The target is a DUF4258 domain-containing protein from Burkholderiaceae, possibly one domain of a longer chain. The binder is a 71-residue minibinder that is changed step by step, each substitution being tried on the current lead, the best design so far.

Target sequence: MATSKRTYPRPVGSIFVWSDTQASRWIRSSVVNKQAQLVFVEHAKERSTERKISQDEAHECICCGTTSNWEKGTNPESMRLKFSKTSRTEIIEVVVSLLDEDPSIYVVTMWARKPRGGR
Starting binder sequence: MTLDEAFDALLDTANDFDDSAETIREFRRLAAEVKRLAREVLADPGYYSDEKDAAQIDLRYAEEWERENPQ

The predicted pose of the binder on its target:
Amino acid sequence: MATSKRTYPRPVGSIFVWSDTQASRWIRSSVVNKQAQLVFVEHAKERSTERKISQDEAHECICCGTTSNWEKGTNPESMRLKFSKTSRTEIIEVVVSLLDEDPSIYVVTMWARKPRGGR
Amino acid sequence: MTLDEAFDALLDTANDFDDSAETIREFRRLAAEVKRLAREVLADPGYYSDEKDAAQIDLRYAEEWERENPQ
Repeated sequence: MATSKRTYPRPVGSIFVWSDTQASRWIRSSVVNKQAQLVFVEHAKERSTERKISQDEAHECICCGTTSNWEKGTNPESMRLKFSKTSRTEIIEVVVSLLDEDPSIYVVTMWARKPRGGR
Repeated sequence: MTLDEAFDALLDTANDFDDSAETIREFRRLAAEVKRLAREVLADPGYYSDEKDAAQIDLRYAEEWERENPQ
């Protein structure tokens, strides 16, 4: 469904009780409307450089991509979500992490791949 | 070989995948190496949680391919 300029309110309760739909709407709305800072951790900055994916492309992937894998992170106080956006030549995938009481959204890794099978 | 190097090699093989037996074997070897290296990162208390998140994601990638392409 089309992305929206409208603000989605933060879902009620801890991030651990959010559905994947609630999480994706909140993260996307927060990034699109600049209500949360998108923070690239050191590993993600290294991946951005090595894999030639600009921070603007990662931002666009979060704003306009599809989502999967809403799940606990390795930090037991965190959740993470993967965004995927197809471009003309590649699929960009970006994973972000949330902490319950931290207003920032952390980009933890990213990569690009070609569509399999030449579609 | 580091985890990042193994994962980049796995991605390169996936991007050039031609369904040949040699390419499938190469992918399987690299997927196994990614899994081993990612588990080493996950088990090592010297890595930060974001590095472990990245390792777990690399591990998932290799596992998902193997599940979709059993021997």

The site on the target combines a helix carrying His43, Glu46, Arg47, Glu50 and Arg51 with strands that supply Arg80, Val95, Ser97, Tyr106, Val108, Thr109 and Trp111. Loops add Val41, Glu71, Thr74 and Lys114. It therefore offers a greasy patch bordered by charges of both signs. The binder meets it mainly with its helices 1 and 3. Structures and outcomes alike are computed, not measured: every effect described here rests on how a structure prediction model scores the interface.

Problem: Asn15 sits on the binder's helix 1. What does N15D do, exchanging an amide for a carboxylate of nearly the same size?

Solution: The modelled interface improves, and N15D is carried forward. Both side chains hydrogen-bond to the backbone of target Lys114 and pack against that residue, so the listed contacts don't separate them. The added negative charge probably suits this basic stretch of the target.

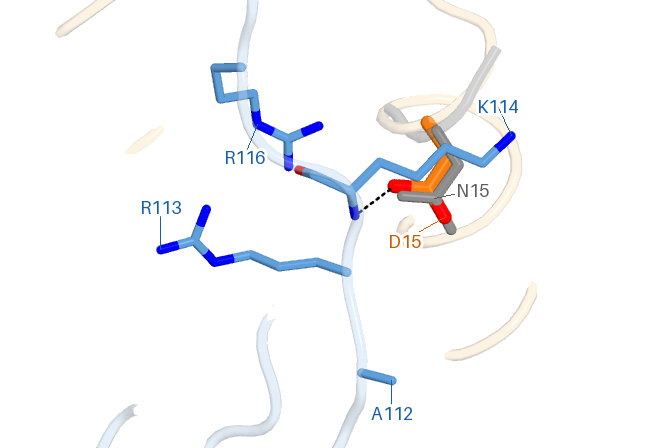
N15D in close-up, with the old side chain in gray, the new one in orange and target residues Ala112, Arg113, Lys114 and Arg116 in blue. Here and below, any dashes link polar atoms that lie close in one sampled model; only those that persist from model to model count as bonds in the text.

Problem: Ile57 lies on helix 3. How does the current lead respond to I57D, which puts a charge where there was a hydrocarbon?

Solution: The substitution is predicted to destabilize the complex severely, and the lead stays as it was. Ile57 packs on target Arg80, Val95, Thr109 and Trp111; with Asp57 the model finds no placement it trusts. A likely reason is that a charged group is poorly suited to a largely greasy pocket, even with Arg80 close by.

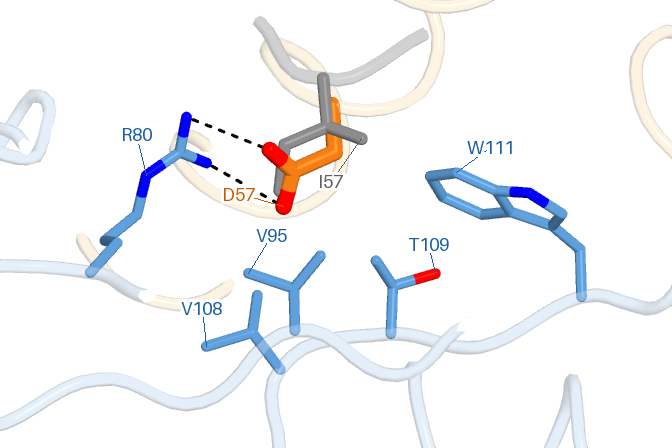
I57D beside target residues Arg80, Val95, Val108, Thr109 and Trp111.

Problem: The next round pairs F7V on helix 1 with D58E on helix 3. One side chain shrinks and the other grows longer. What is the net effect?

Solution: The pair ranks lower and is dropped. Phe7 packs on target Arg51 and Trp111, while Val7 only grazes Arg51. Glu58 does gain a salt bridge with Arg51, where Asp58 had no steady partner. The new charge pair presumably doesn't make up for the lost aromatic surface, though the two effects can't be separated here.

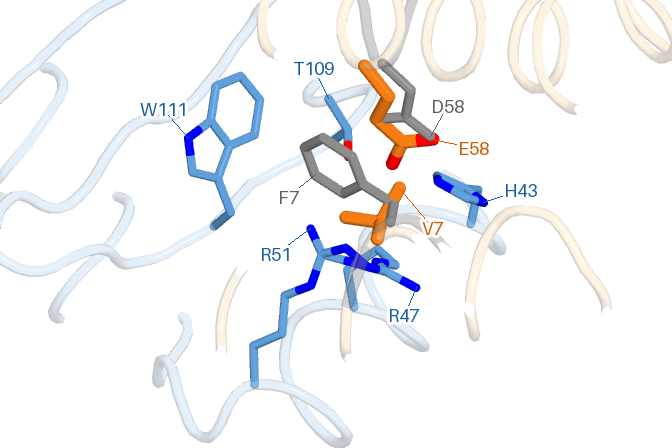
F7V and D58E, with target residues His43, Arg47, Arg51, Thr109 and Trp111.

Problem: Position 15 now holds Asp. What happens with D15S, which is smaller and uncharged?

Solution: Predicted affinity is lower, so Asp15 stays. Ser15 still packs on target Lys114 but loses the hydrogen bond to its backbone, and Phe7 no longer packs on Arg51. Serine's shorter, neutral side chain is the probable cause.

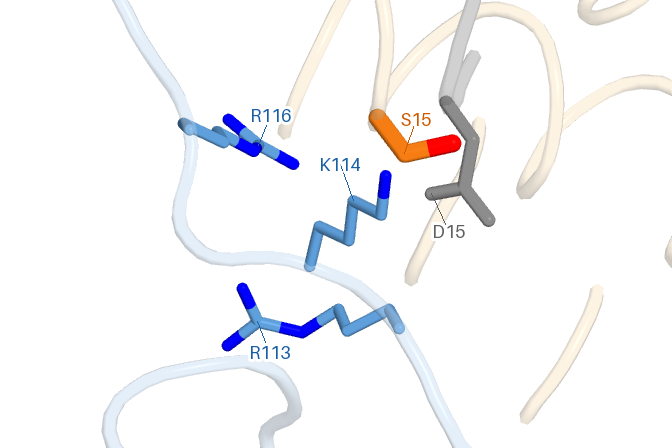
D15S near target residues Arg113, Lys114 and Arg116.

Problem: Back at Ile57, what does I57T do, keeping a branched shape but adding a hydroxyl?

Solution: It is expected to be a much weaker binder, and the lead is unchanged. The contacts of Ile57 with target Arg80, Val95, Thr109 and Trp111 have no dependable counterpart, because the model can't settle on a pose. The polar hydroxyl seems to be unwelcome in this spot.

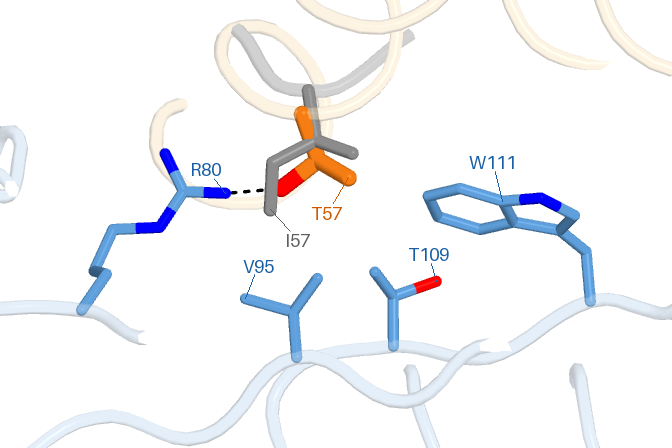
I57T against target residues Arg80, Val95, Thr109 and Trp111.

Problem: And I57V, which is also branched but purely hydrocarbon?

Solution: This one ranks level with the current lead, which is kept. Val57 packs on the same four target residues as Ile57, and binder Arg60 additionally packs on Asn69. Losing one methylene appears to matter little as long as the side chain stays greasy.

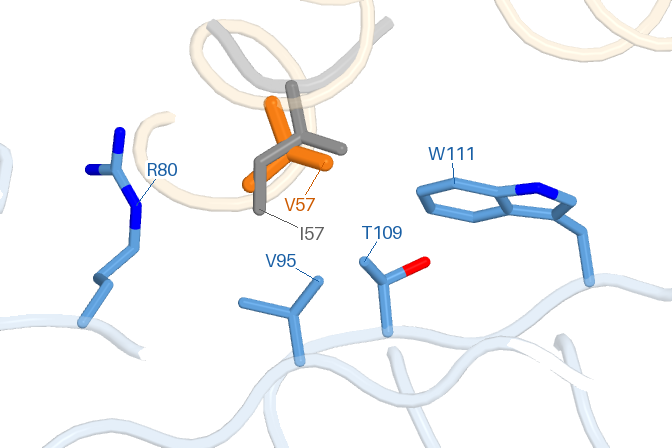
I57V with target residues Arg80, Val95, Thr109 and Trp111.

Problem: Q56R and R60E, both on helix 3, arrive together. One adds a positive charge and the other reverses one. Does the complex tolerate them?

Solution: The pair is predicted to destabilize the complex by a wide margin, and neither is kept. In the lead, Gln56 packs on target Thr74 and Arg80 and hydrogen-bonds to Arg80, while Arg60 forms a salt bridge with Glu71. No reliable pose comes back for the variant. Like charges, Arg56 near Arg80 and Glu60 near Glu71, may be to blame, but the share of each is unknown.

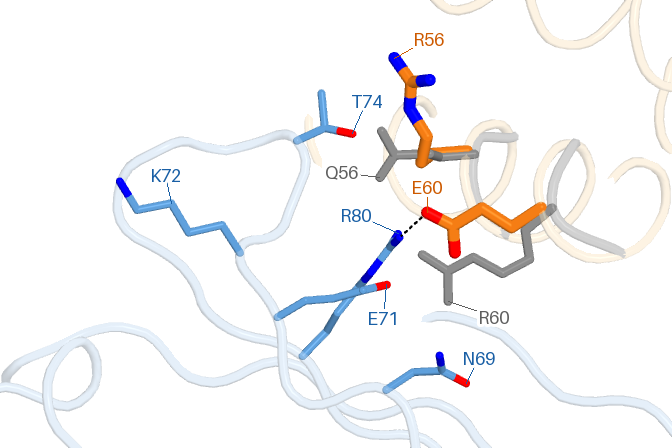
Q56R and R60E, with target residues Asn69, Glu71, Lys72, Thr74 and Arg80.

Problem: Next come A14Q on helix 1 and D53Y on helix 3, the latter trading a small acid for a large aromatic. How does the pair rank?

Solution: Far lower, so the lead stands. Asp53 hydrogen-bonds to both the side chain and backbone of target Thr74, packs on Thr74 and Arg80, and forms a salt bridge with Arg80. Ala14 has no steady contact. The variant has no trustworthy pose; tyrosine's lack of a negative charge is a plausible reason, though A14Q came along too.

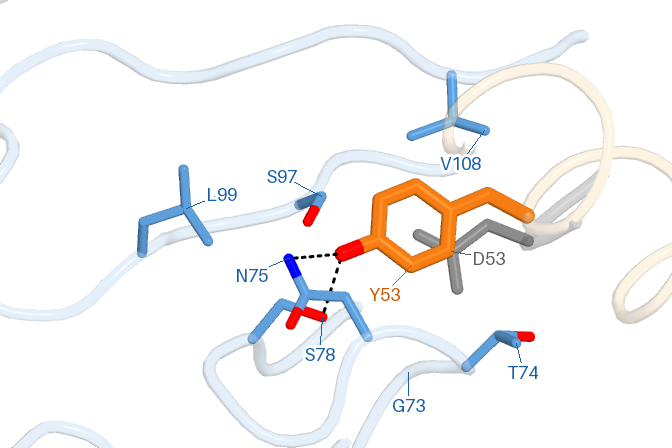
D53Y among target residues Gly73, Thr74, Asn75, Ser78, Ser97, Leu99 and Val108.

Problem: F17G removes an aromatic side chain from a binder loop, while D50F places one on helix 3. What does this exchange bring?

Solution: The modelled interface improves, and both substitutions join the lead. Phe17 was only brushing target Arg119, and Gly17 has no steady contact. Asp50 packed on Val41 alone, whereas Phe50 reaches Val41, Ser97, Tyr106 and Val108. The broader aromatic surface probably helps, but the pair was tested only as a unit.

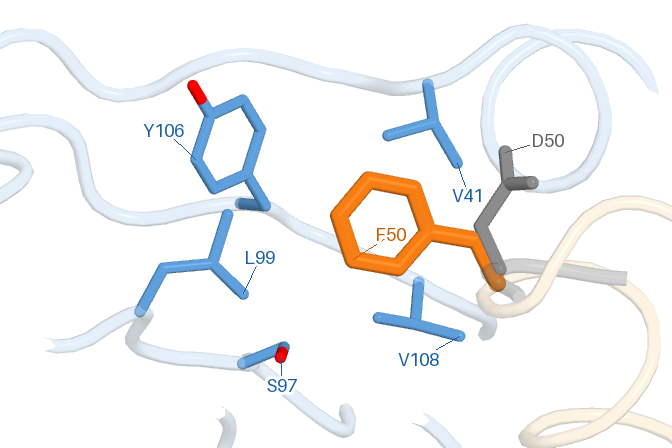
D50F with target residues Val41, Ser97, Leu99, Tyr106 and Val108.

Problem: On helix 1 of the updated lead, what does A14G do by removing a single methyl group?

Solution: Almost nothing: predicted affinity is about the same, and Ala14 is retained. Ala14 merely skims target Arg116 and Arg119, and Gly14 skims Arg116. Elsewhere, binder Tyr61 gains packing on Trp111 and Arg113 while Phe50 loses Ser97, shifts that may offset each other.

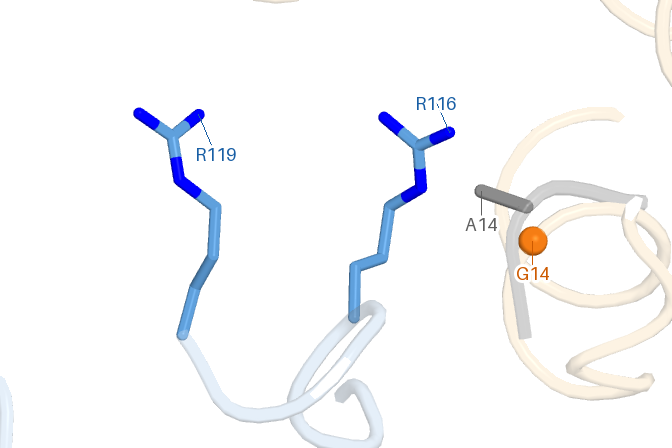
A14G near target residues Arg116 and Arg119.

Problem: A54Y and I57Y put two bulky aromatics on helix 3. Can the interface hold them?

Solution: Apparently not, since the double variant is expected to be a far weaker binder and is set aside. Ala54 packs on target His43, and Ile57 on Arg80, Val95 and Trp111; no confident arrangement replaces these. Excess bulk is the likely trouble, with the blame undivided between the two.

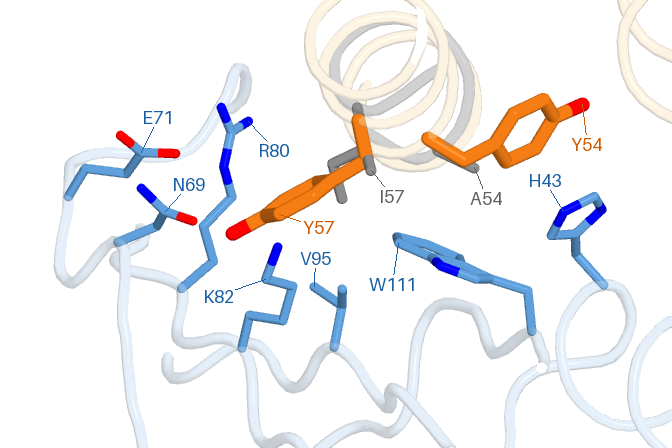
A54Y and I57Y, with target residues His43, Asn69, Glu71, Arg80, Lys82, Val95 and Trp111.

Problem: F50L and Y61W, again on helix 3, are made together. What results from a smaller side chain at one position and a larger one at the other?

Solution: The modelled interface deteriorates, and the lead keeps Phe50 and Tyr61. Leu50 holds on to target Tyr106 and Val108 but gives up Val41 and Ser97. Trp61 gains packing on Trp111. Around them, Asp53 gains hydrogen bonds to Ser78 and Ser97 but stops packing on Thr74, and the salt bridge to Arg47 passes from Asp8 to Asp58. Reduced contact at position 50 is one possible reason.

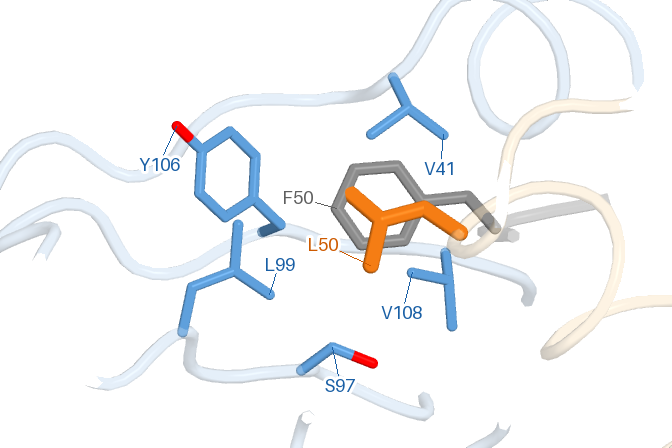
F50L beside target residues Val41, Ser97, Leu99, Tyr106 and Val108.

Problem: What does F50L do by itself?

Solution: It ranks lower on its own, so Phe50 remains. Leu50 keeps target Val41, Tyr106 and Val108 but loses Ser97, and Asp53 swaps its packing on Thr74 for a hydrogen bond to Ser97. Leucine's smaller, non-aromatic surface probably costs something here. The separate effect of Y61W stays unknown.

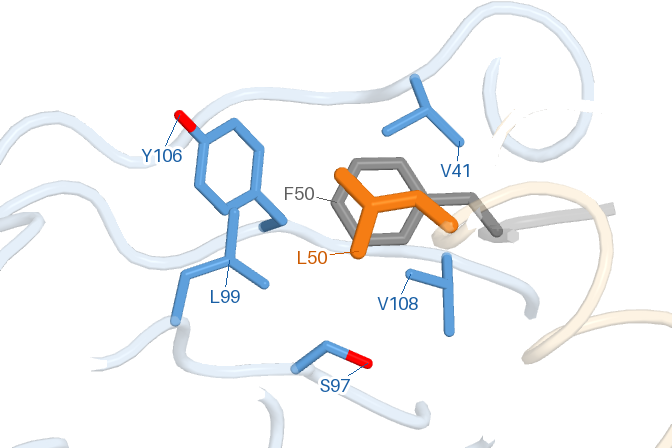
F50L alone, with target residues Val41, Ser97, Leu99, Tyr106 and Val108.

Problem: On helix 1, D8Y replaces an acid with an aromatic while A14E introduces an acid. Where does the pair land?

Solution: It is predicted to stabilize the complex, and both substitutions enter the lead. Asp8 had salt bridges with target Arg47 and Arg51 but sat near the like charge of Glu50; Tyr8 packs on all three. Glu14 barely meets Arg119. Phe7 also gains Arg47, Asp58 a salt bridge with Arg47, and Tyr61 packing on Trp111, while Phe50 loses Ser97. Relief from the repulsion with Glu50 may contribute, but the pair isn't resolved.

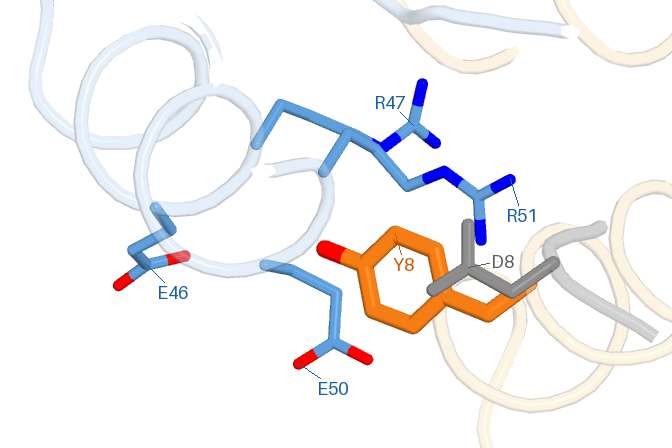
D8Y with target residues Glu46, Arg47, Glu50 and Arg51.

Problem: D15N and R60E alter charge on helices 1 and 3 at once. How does the new lead take it?

Solution: Badly, with a much lower predicted affinity, and both are rejected. Asn15 keeps the side-chain hydrogen bond to the backbone of target Lys114 and adds one from its own backbone, but loses the salt bridge with Arg51 and the packing on Arg113. Glu60 faces Glu71 and pairs with Arg80 instead, while Asp53 loses its own salt bridge with Arg80. New contacts from Tyr8, Glu14 and Tyr61 don't rescue the design. Disrupted charge pairing fits the result, without showing which substitution matters more.

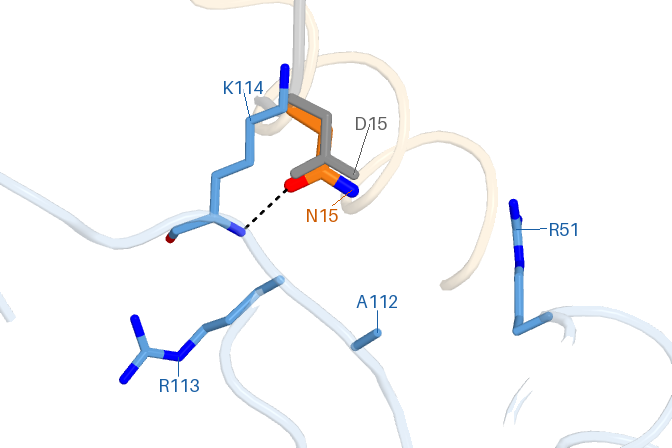
D15N near target residues Arg51, Ala112, Arg113 and Lys114.

Problem: L42I, on helix 2, is combined with D53Y on helix 3. What does the prediction say?

Solution: The pair ranks far lower, and the lead is untouched. Leu42 scarcely meets target Thr74, whereas Asp53 has its hydrogen bonds to Thr74 and salt bridge with Arg80. The variant again lacks a dependable pose. Loss of the acid at 53 is the likelier cause, though not an isolated one.

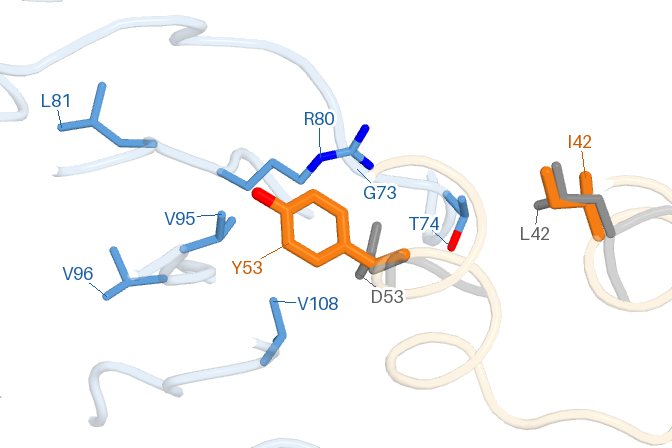
L42I and D53Y laid onto the earlier design's pose, with target residues Gly73, Thr74, Arg80, Leu81, Val95, Val96 and Val108.

Problem: D4M on helix 1 and K52Q on helix 3 each remove a charge. Does the complex gain or lose?

Solution: It loses: the pair is expected to be a weaker binder and isn't adopted. Asp4 has a salt bridge with target Arg47, despite the like charge of Glu46, while Met4 packs on Glu46, Arg47 and Glu50. Gln52 packs on Thr74 just as Lys52 does. Tyr8, Phe50 and Ala54 pick up contacts, and Tyr61 lets go of Trp111. The missing salt bridge may explain the drop.

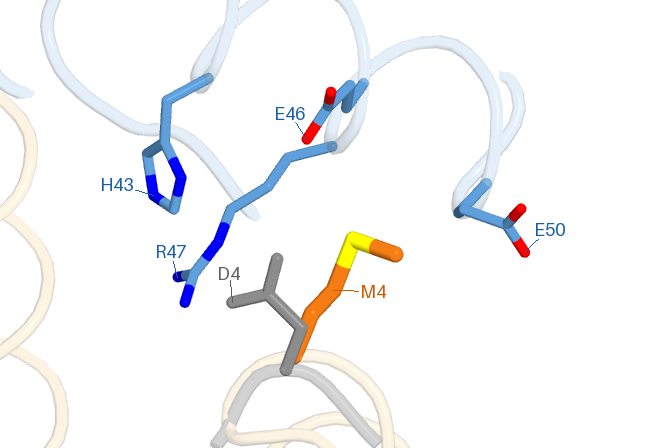
D4M with target residues His43, Glu46, Arg47 and Glu50.

Problem: F50Y and I57H bring more polar rings to helix 3. What follows?

Solution: The complex is predicted to be strongly destabilized, and the lead keeps Phe50 and Ile57. Phe50 packs on target Val41, Tyr106 and Val108, and Ile57 on Arg80, Val95, Thr109 and Trp111; the variant offers no credible pose. Histidine's polarity in the greasy pocket is a reasonable suspect, but F50Y can't be cleared.

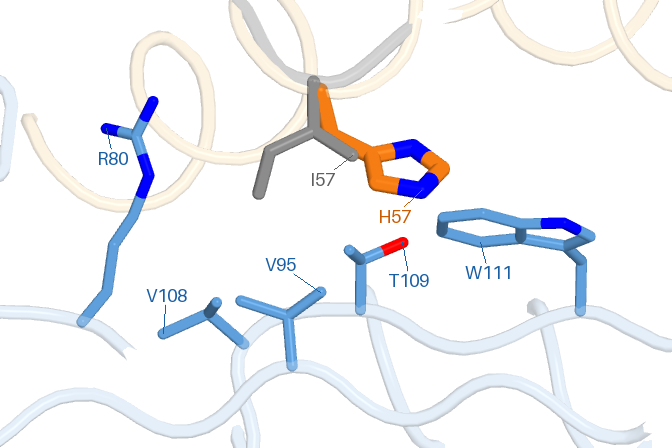
I57H laid onto the earlier design's pose, with target residues Arg80, Val95, Val108, Thr109 and Trp111.

Problem: Finally S49Y, at Ser49 on helix 3. Does a large aromatic help there?

Solution: It makes no real difference to the predicted ranking, so Ser49 stays. Tyr49 keeps the backbone hydrogen bond to target Thr74 and adds packing on Thr74, Asn75 and Pro76. The contacts alone don't explain why this extra surface brings no gain.

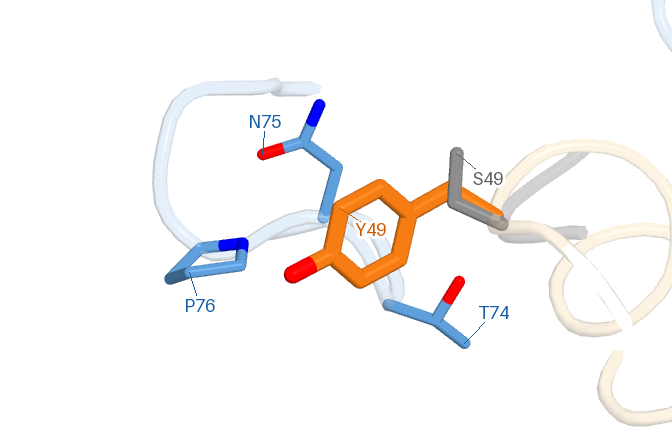
S49Y with target residues Thr74, Asn75 and Pro76.

The overall best is therefore the lead carrying N15D, F17G, D50F, D8Y and A14E, which ranks far higher than the starting design in the predictions.

Final binder sequence: MTLDEAFYALLDTEDDGDDSAETIREFRRLAAEVKRLAREVLADPGYYSFEKDAAQIDLRYAEEWERENPQ

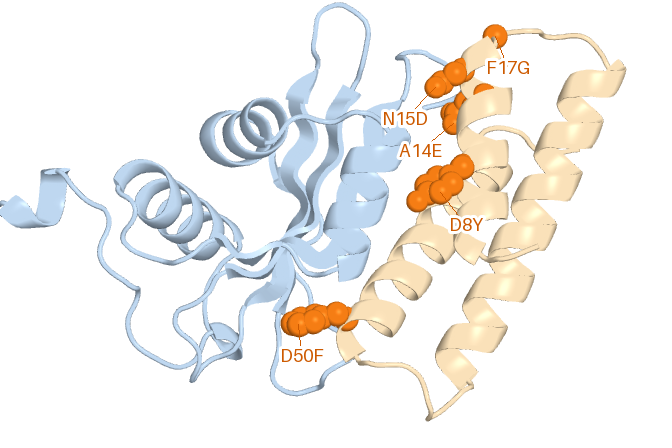
The whole final complex, with the target in pale blue, the binder in pale orange and the side chains that differ from the start as orange spheres.

What does this target want from a binder? At position 57, facing Val95 and Trp111, the predictions favor a branched hydrocarbon: Ile and Val rank alike, Asp and Thr fail alone, and Tyr and His fail in pairs. Position 50 favors Phe over Leu, with Tyr unresolved. At position 15, near Arg51 and Lys114, Asp is preferred to Asn and Ser.

Other lessons are less certain because substitutions came together. Asp53 is probably worth keeping for Thr74 and Arg80, as is Arg60 for Glu71. An aromatic at position 7 and an acid at position 4 also look useful, and Tyr8 appears to suit the mixed charges around Arg47. Positions 14 and 49 seem more forgiving, since A14G and S49Y change little. What the predictions advise against is polarity or charge at position 57, and, more tentatively, like charges facing Glu71 or Arg80 and added bulk at position 54.